The target was a transmembrane sensor from Alphaproteobacteria.

Target sequence: MAKAEPLGSLVARIARWLPGRVIVADAALGRTRIRGLFDISDPERALDAAVRPTGGRLRRVSGLLAVISSV

Starting minibinder sequence: SNENKLRKKYFNEITDHLDELDKLLKDFKAGKYSKKEKKDKMKAINKAADALQKSLLAWAKLEKLSDVGKLFNEFKDDIKKLAALP

Folding the sequences together gives this model.
Amino acid sequence: MAKAEPLGSLVARIARWLPGRVIVADAALGRTRIRGLFDISDPERALDAAVRPTGGRLRRVSGLLAVISSV
Amino acid sequence: SNENKLRKKYFNEITDHLDELDKLLKDFKAGKYSKKEKKDKMKAINKAADALQKSLLAWAKLEKLSDVGKLFNEFKDDIKKLAALP
Repeated sequence: MAKAEPLGSLVARIARWLPGRVIVADAALGRTRIRGLFDISDPERALDAAVRPTGGRLRRVSGLLAVISSV
Repeated sequence: SNENKLRKKYFNEITDHLDELDKLLKDFKAGKYSKKEKKDKMKAINKAADALQKSLLAWAKLEKLSDVGKLFNEFKDDIKKLAALP
């Protein structure tokens, strides 16, 4: 059972398994604590699952870039 | 406030540039193009990436984010690798 951790830290861990780059473009969103188990064998799904509870928006540019923001 | 207007402006720019760049990169990867066509498309991709970079770095300054520049430069390097494929 994972303890709550900042979204920014969680995203950085997930991003190690992604081919592209992931930018958290909102400091407050990055500090939001997220609890859960995230399956890095499907890192794209893990990223979606990490962002969803924050209410944040995940925008993708092909497989090369993802941007996470509150709006 | 003036900062809120700037945040809205940069967010709209970022959204538009992300959408444009996504379309251009998907097209580049999926299409069957001549060497000349790939060169022209990569010019459009780099222009869109530069525009996105400008808006995103301005946004990062307002949001006091520290890692955006480095990550975006890594993304631009990934684009260069894509352009170098035969």

Every structure and binding outcome described here came from computation, with no experimental measurement behind it.

The first variant changed binder tryptophan 59 to leucine, in helix 2, where the indole lay against target Ala25 and hydrogen-bonded to its backbone. This variant was predicted to bind better and became the baseline. Leu59 only grazed that alanine, so the contacts did not explain the gain.

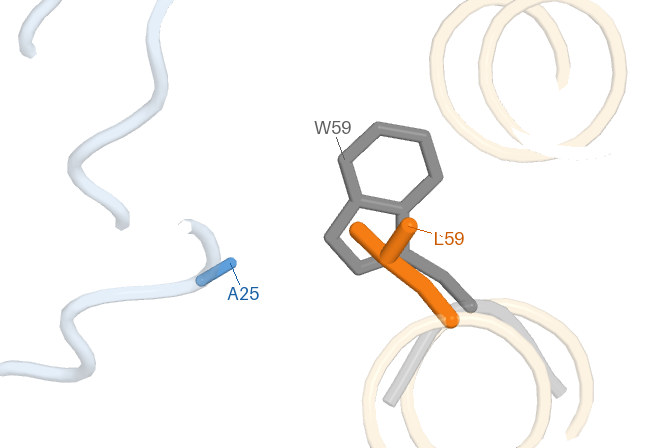
Tryptophan 59 to leucine beside target Ala25, with the old side chain gray, the new one orange and the target blue. Here and below, any dashes link polar atoms that lie close in one sampled model; a bond that most other predictions lack is treated as absent in the text.

In helix 1, leucine 18 to isoleucine altered a side chain resting on target Arg59, Val61 and Val67. Relative to the baseline, the modelled association hardly changed, and the edit was set aside. Isoleucine reached the same residues, suggesting that either branching pattern fitted.

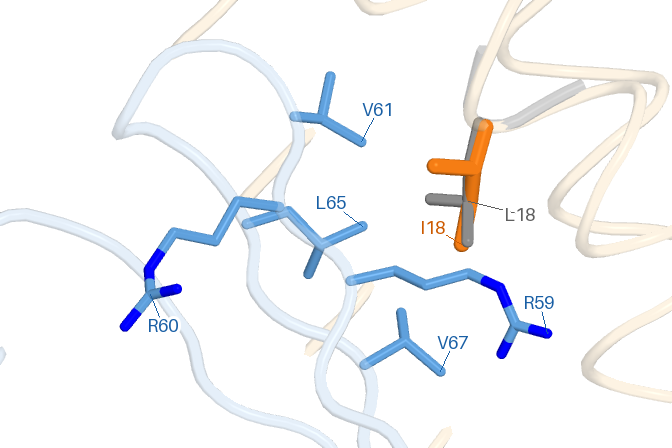
Leucine 18 to isoleucine among target Arg59, Val61 and Val67.

Phenylalanine 75 to arginine and aspartate 78 to tryptophan came together in helix 3. The phenylalanine had covered target Leu64 and Leu65, while the aspartate paired with target Arg21. Incorporating both edits sharply reduced predicted affinity, and the binder could not be placed reliably. Either a charge among the leucines or the loss of the salt bridge could have been responsible.

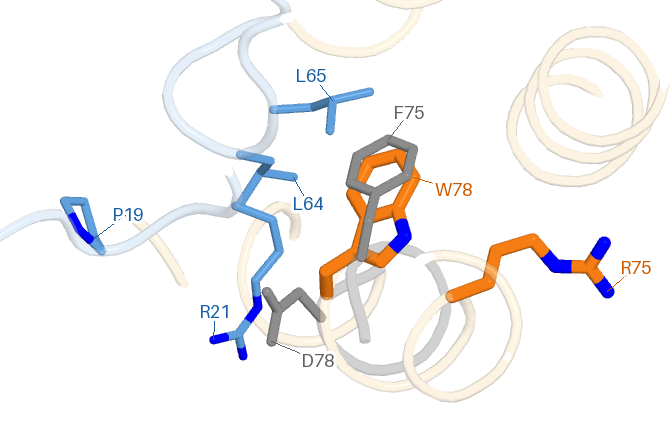
Phenylalanine 75 to arginine and aspartate 78 to tryptophan, overlaid on the baseline pose near target Arg21, Leu64 and Leu65.

Phenylalanine 72 to leucine removed a helix 3 ring that touched target Ile23. Grafting it onto the baseline left the computed grip about the same, and it was not kept. Leucine still met that isoleucine, so an aliphatic side chain appeared sufficient.

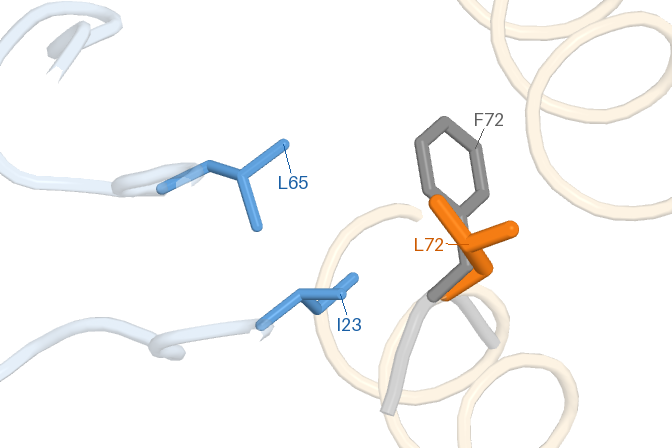
Phenylalanine 72 to leucine beside target Ile23 and Leu65.

The edit of binder leucine 65 to histidine fell in a loop, where the leucine nestled against target Ala25 and Ala27. The variant was predicted to bind worse. Histidine hydrogen-bonded to the backbone of target Val24, and binder Phe11 picked up target Asp26, but the loop residue no longer met target Ala25. The polar bond probably did not repay the lost nonpolar fit.

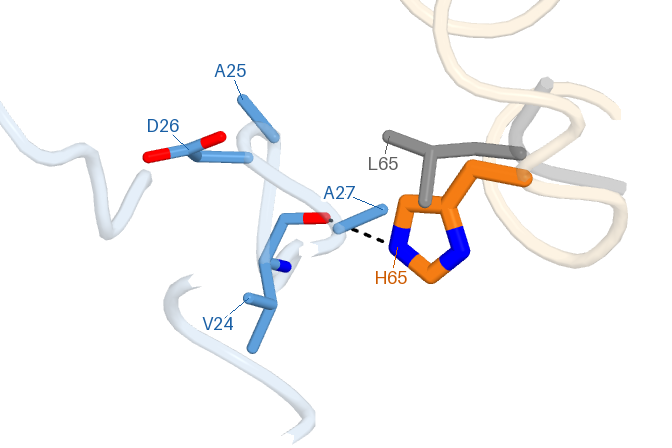
Leucine 65 to histidine near target Val24, Ala25 and Ala27.

Leucine 21 to histidine replaced a helix 1 contact with target Val61. Compared with the baseline, the predicted association weakened greatly, and no dependable binding arrangement emerged. A polar ring was presumably a poor partner for the valine's methyl groups.

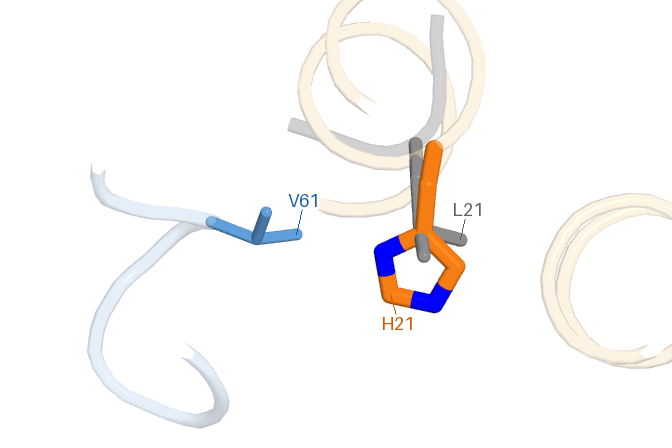
Leucine 21 to histidine beside target Val61.

Binder leucine 65 to tryptophan revisited the loop contact with target Ala25 and Ala27. Incorporating it cut expected affinity severely. Like histidine, tryptophan bonded to the backbone of target Val24 and kept only Ala27 of the two alanines. Binder Glu63 also lost its hydrogen bond to the backbone of target Ala27, suggesting that the bulky ring disturbed its neighbours.

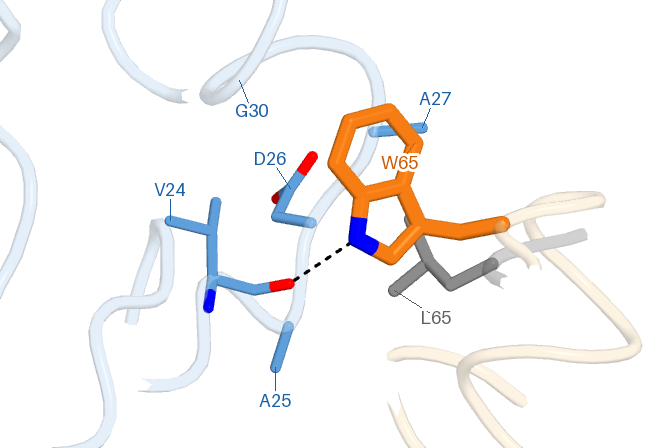
Leucine 65 to tryptophan near target Val24, Ala25, Ala27 and Gly30.

Threonine 15 to aspartate was paired with lysine 26 to glutamine in helix 1. The threonine had only brushed target Arg57 and Arg59, and the lysine target Ser62. Adding the pair left the modelled grip essentially unchanged, so neither was retained. Asp15 formed salt bridges with both arginines, while Gln26 stayed peripheral. The cost of stripping water from the charges may have cancelled their attraction.

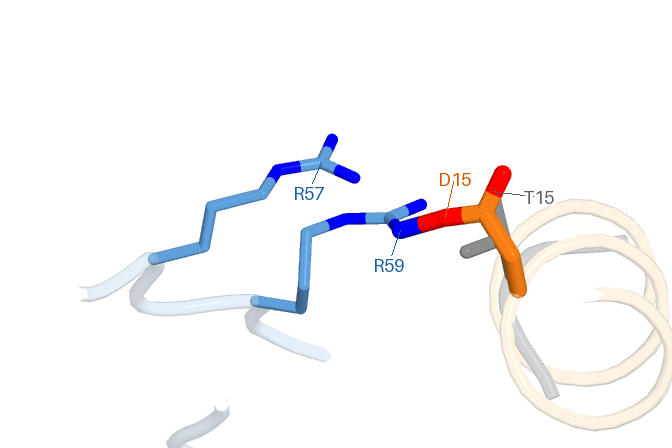
Threonine 15 to aspartate beside target Arg57 and Arg59.

Aspartate 19 to tyrosine removed a helix 1 salt bridge to target Arg59. The variant was predicted to bind about as well, and the baseline stood. Tyrosine found no consistent partner, which implied that the bridge contributed little.

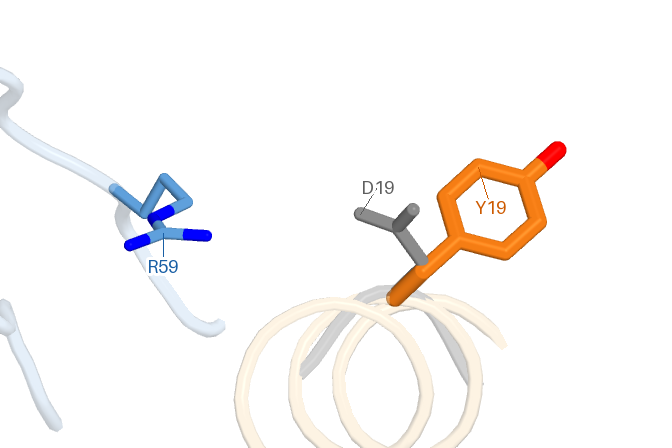
Aspartate 19 to tyrosine beside target Arg59.

Glutamate 74 to tyrosine replaced a helix 3 residue that lay along target Arg21 and paired with its charge. Against the baseline, the computed association was far weaker, with no trustworthy placement of the binder. The lost charge, the ring's bulk or both might have been the cause.

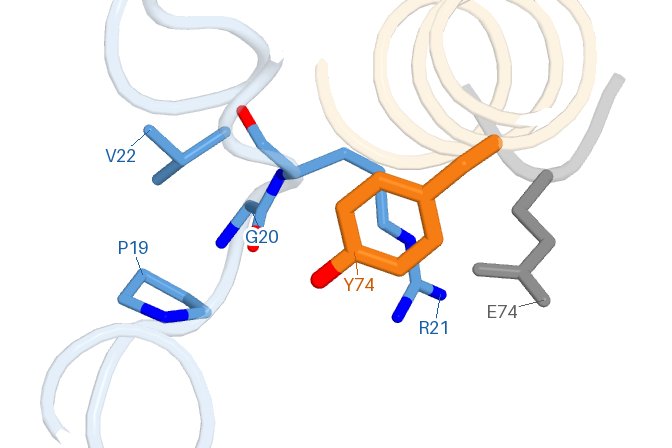
Glutamate 74 to tyrosine, overlaid on the baseline pose near target Pro19, Arg21 and Val22.

Phenylalanine 75 to isoleucine changed the side chain covering target Leu64 and Leu65. This edit reduced predicted affinity steeply. Isoleucine still touched both leucines and added target Arg21, while binder Leu18 and Ile79 gained contacts with the leucine pair. However, binder Lys29 lost its hydrogen bond to target Ser62, and binder Val68 left target Ile23. The smaller, branched side chain seemed to make the helices settle differently.

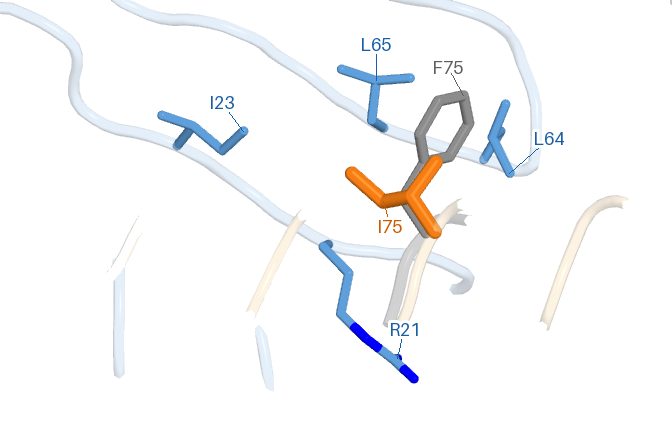
Phenylalanine 75 to isoleucine among target Arg21, Ile23, Leu64 and Leu65.

Leucine 21 to tryptophan came with glutamate 63 to tryptophan. The leucine had rested on target Val61, while the glutamate, in helix 2, bonded to the backbone of target Ala27 close to the like charge of target Asp26. Grafting both onto the baseline greatly loosened its predicted grip and left its position uncertain. Crowding was plausible, but could not be assigned to either ring.

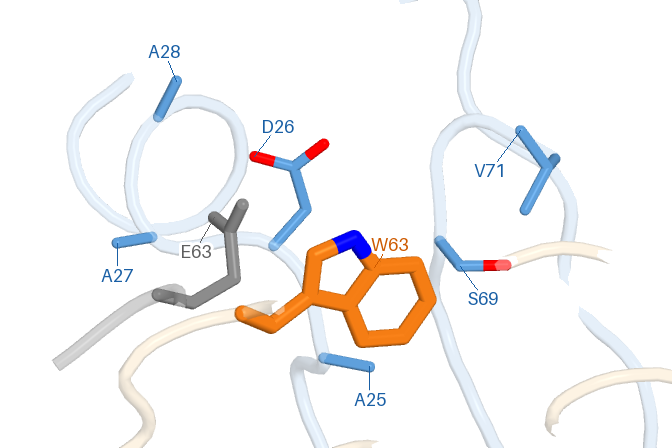
Glutamate 63 to tryptophan near target Ala25, Asp26 and Ala27.

Binder leucine 65 to arginine put a charge at the loop contact with target Ala25 and Ala27. The variant bound worse in the prediction. Its contacts echoed those of the histidine variant, including the new backbone bond to target Val24 and the loss of target Ala25. This strengthened the inference that the alanines preferred a moderately sized nonpolar partner.

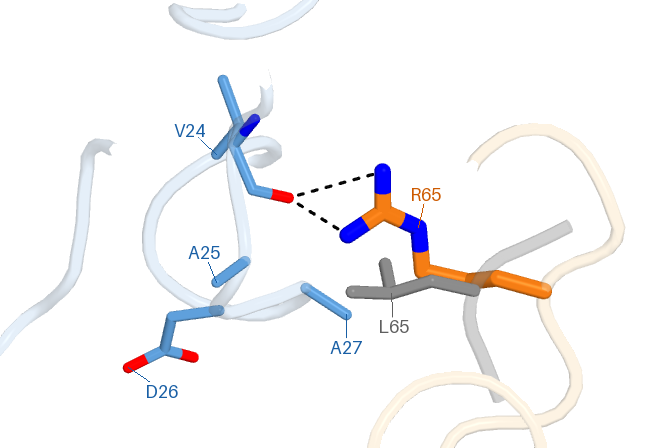
Leucine 65 to arginine near target Val24, Ala25, Asp26 and Ala27.

Glutamate 63 to threonine shortened the residue that reached the backbone of target Ala27 beside target Asp26. Relative to the baseline, the modelled association weakened. Threonine made no lasting contact, and although binder Leu65 gained target Asp26, binder Asp19 lost its bridge to target Arg59. Glutamate's backbone bond apparently outweighed any repulsion from the nearby acid.

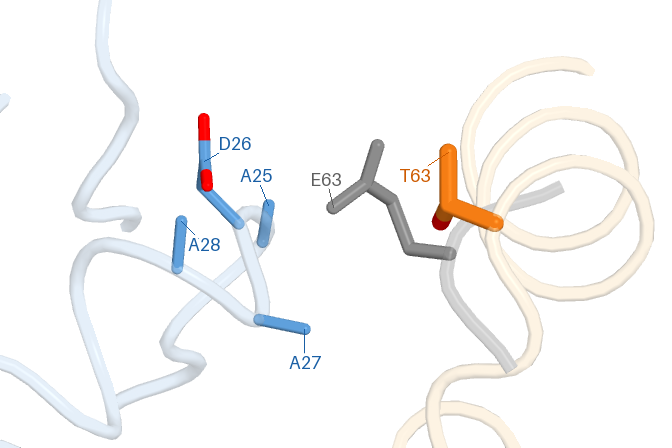
Glutamate 63 to threonine near target Asp26, Ala27 and Ala28.

Phenylalanine 11 to glutamate, in helix 1, was combined with glutamate 74 to serine. The ring had lain on target Ser69 and Val71, and the acid had paired with target Arg21. Incorporating both left expected affinity about level, and neither was carried forward. Glu11 kept target Val71 and hydrogen-bonded to target Ser70, though it approached the negative charge of target Asp26. Ser74 still touched the arginine without a salt bridge. Unless the edits offset each other, this hinted that bulk had been tyrosine's main problem at binder position 74.

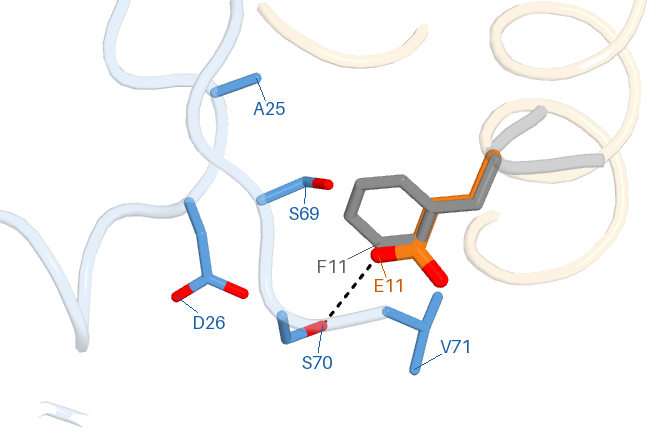
Phenylalanine 11 to glutamate near target Asp26, Ser69, Ser70 and Val71.

Leucine 25 to asparagine, in helix 1, accompanied phenylalanine 72 to leucine. Leu25 had leaned on target Ser62 and Leu64, and Phe72 on target Ile23. Together the edits loosened the computed grip drastically, leaving no reliable complex. Since the position 72 edit had been neutral alone, the polar asparagine at a nonpolar contact was the likelier cause.

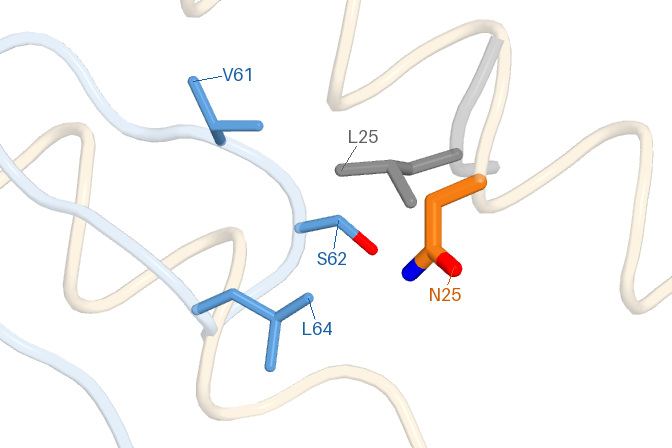
Leucine 25 to asparagine, overlaid on the baseline pose near target Val61, Ser62 and Leu64.

Phenylalanine 11 to isoleucine trimmed the side chain lying on target Ser69 and Val71. The variant was predicted to bind better and became the baseline. Ile11 retained only the valine contact. A compact aliphatic group may have fitted there more comfortably, although no new contact accounted for the gain.

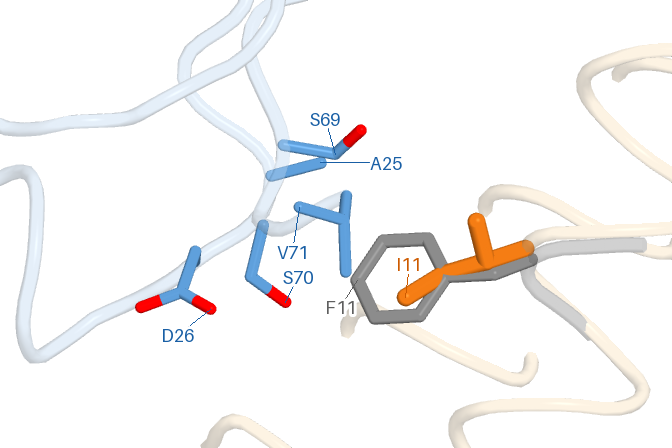
Phenylalanine 11 to isoleucine near target Ser69, Ser70 and Val71.

Threonine 15 to histidine was joined by leucine 18 to isoleucine. In this baseline the threonine touched target Arg59, and the leucine met target Arg59, Val61 and Val67. The pair strengthened the predicted association, and both edits entered the baseline. His15 lay against target Arg57 and Arg59, hydrogen-bonding to both and to the backbone of target Val71, while Ile18 kept the leucine's partners. Elsewhere, binder Phe72 gained target Leu65, and binder Leu25 slipped off target Leu64. Because isoleucine had been neutral earlier, the histidine's network probably mattered more, though histidine was never tried alone.

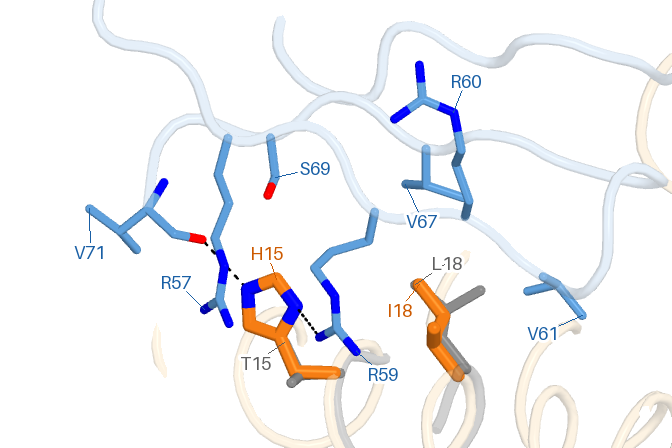
Threonine 15 to histidine and leucine 18 to isoleucine among target Arg57, Arg59, Val61, Val67 and Val71.

Aspartate 22 to glutamate lengthened a helix 1 residue that touched target Val61 and bonded to the backbone of target Ser62. Incorporating it made little difference to predicted affinity, and it was not adopted. Glu22 merely skimmed target Arg60 and Val61, and binder Lys29 lost its bond to target Ser62, so these polar contacts seemed dispensable.

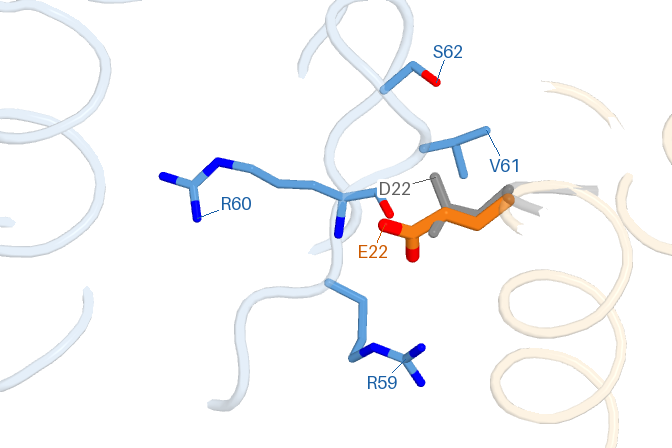
Aspartate 22 to glutamate near target Arg60, Val61 and Ser62.

The best design overall carried tryptophan 59 to leucine, phenylalanine 11 to isoleucine, threonine 15 to histidine and leucine 18 to isoleucine. It was predicted to bind far better than the start, with a confidently modelled interface.

Final sequence: SNENKLRKKYINEIHDHIDELDKLLKDFKAGKYSKKEKKDKMKAINKAADALQKSLLALAKLEKLSDVGKLFNEFKDDIKKLAALP

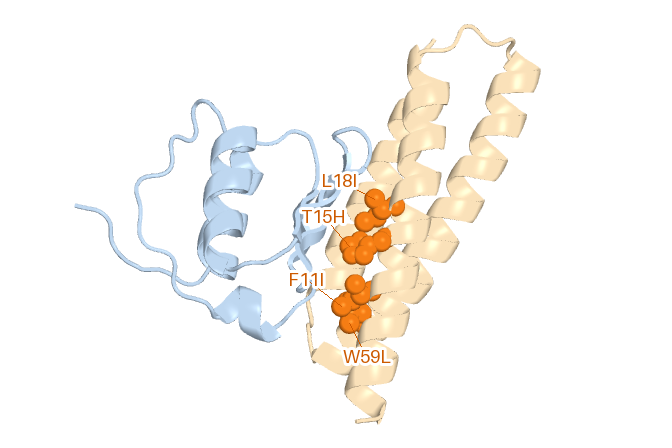
The final complex, with the target pale blue, the binder pale orange and the side chains that differ from the start as orange spheres.

Taken together, the predictions favored a closely fitted nonpolar face against the target's strands. Binder Leu21 sat on target Val61, Phe75 covered target Val61, Leu64 and Leu65, and binder Leu56, Val68, Leu71 and Phe72 gathered around target Ile23. They also favored leucine at binder position 65, against target Ala25 and Ala27, and probably at position 25. Binder position 18 accepted leucine or isoleucine and position 72 phenylalanine or leucine, while positions 11 and 59 did better with aliphatic side chains than with their original rings.

Around that face, the predictions favored histidine at binder position 15, in the company of Ile18, facing target Arg57 and Arg59, and glutamate at position 63 to reach the backbone of target Ala27. Acids at binder positions 74 and 78 complemented target Arg21, although adding or removing salt bridges often changed little. The changes to avoid were polar or oversized residues at the leucine contacts, tyrosine at binder position 74, and loss of the aromatic ring at position 75.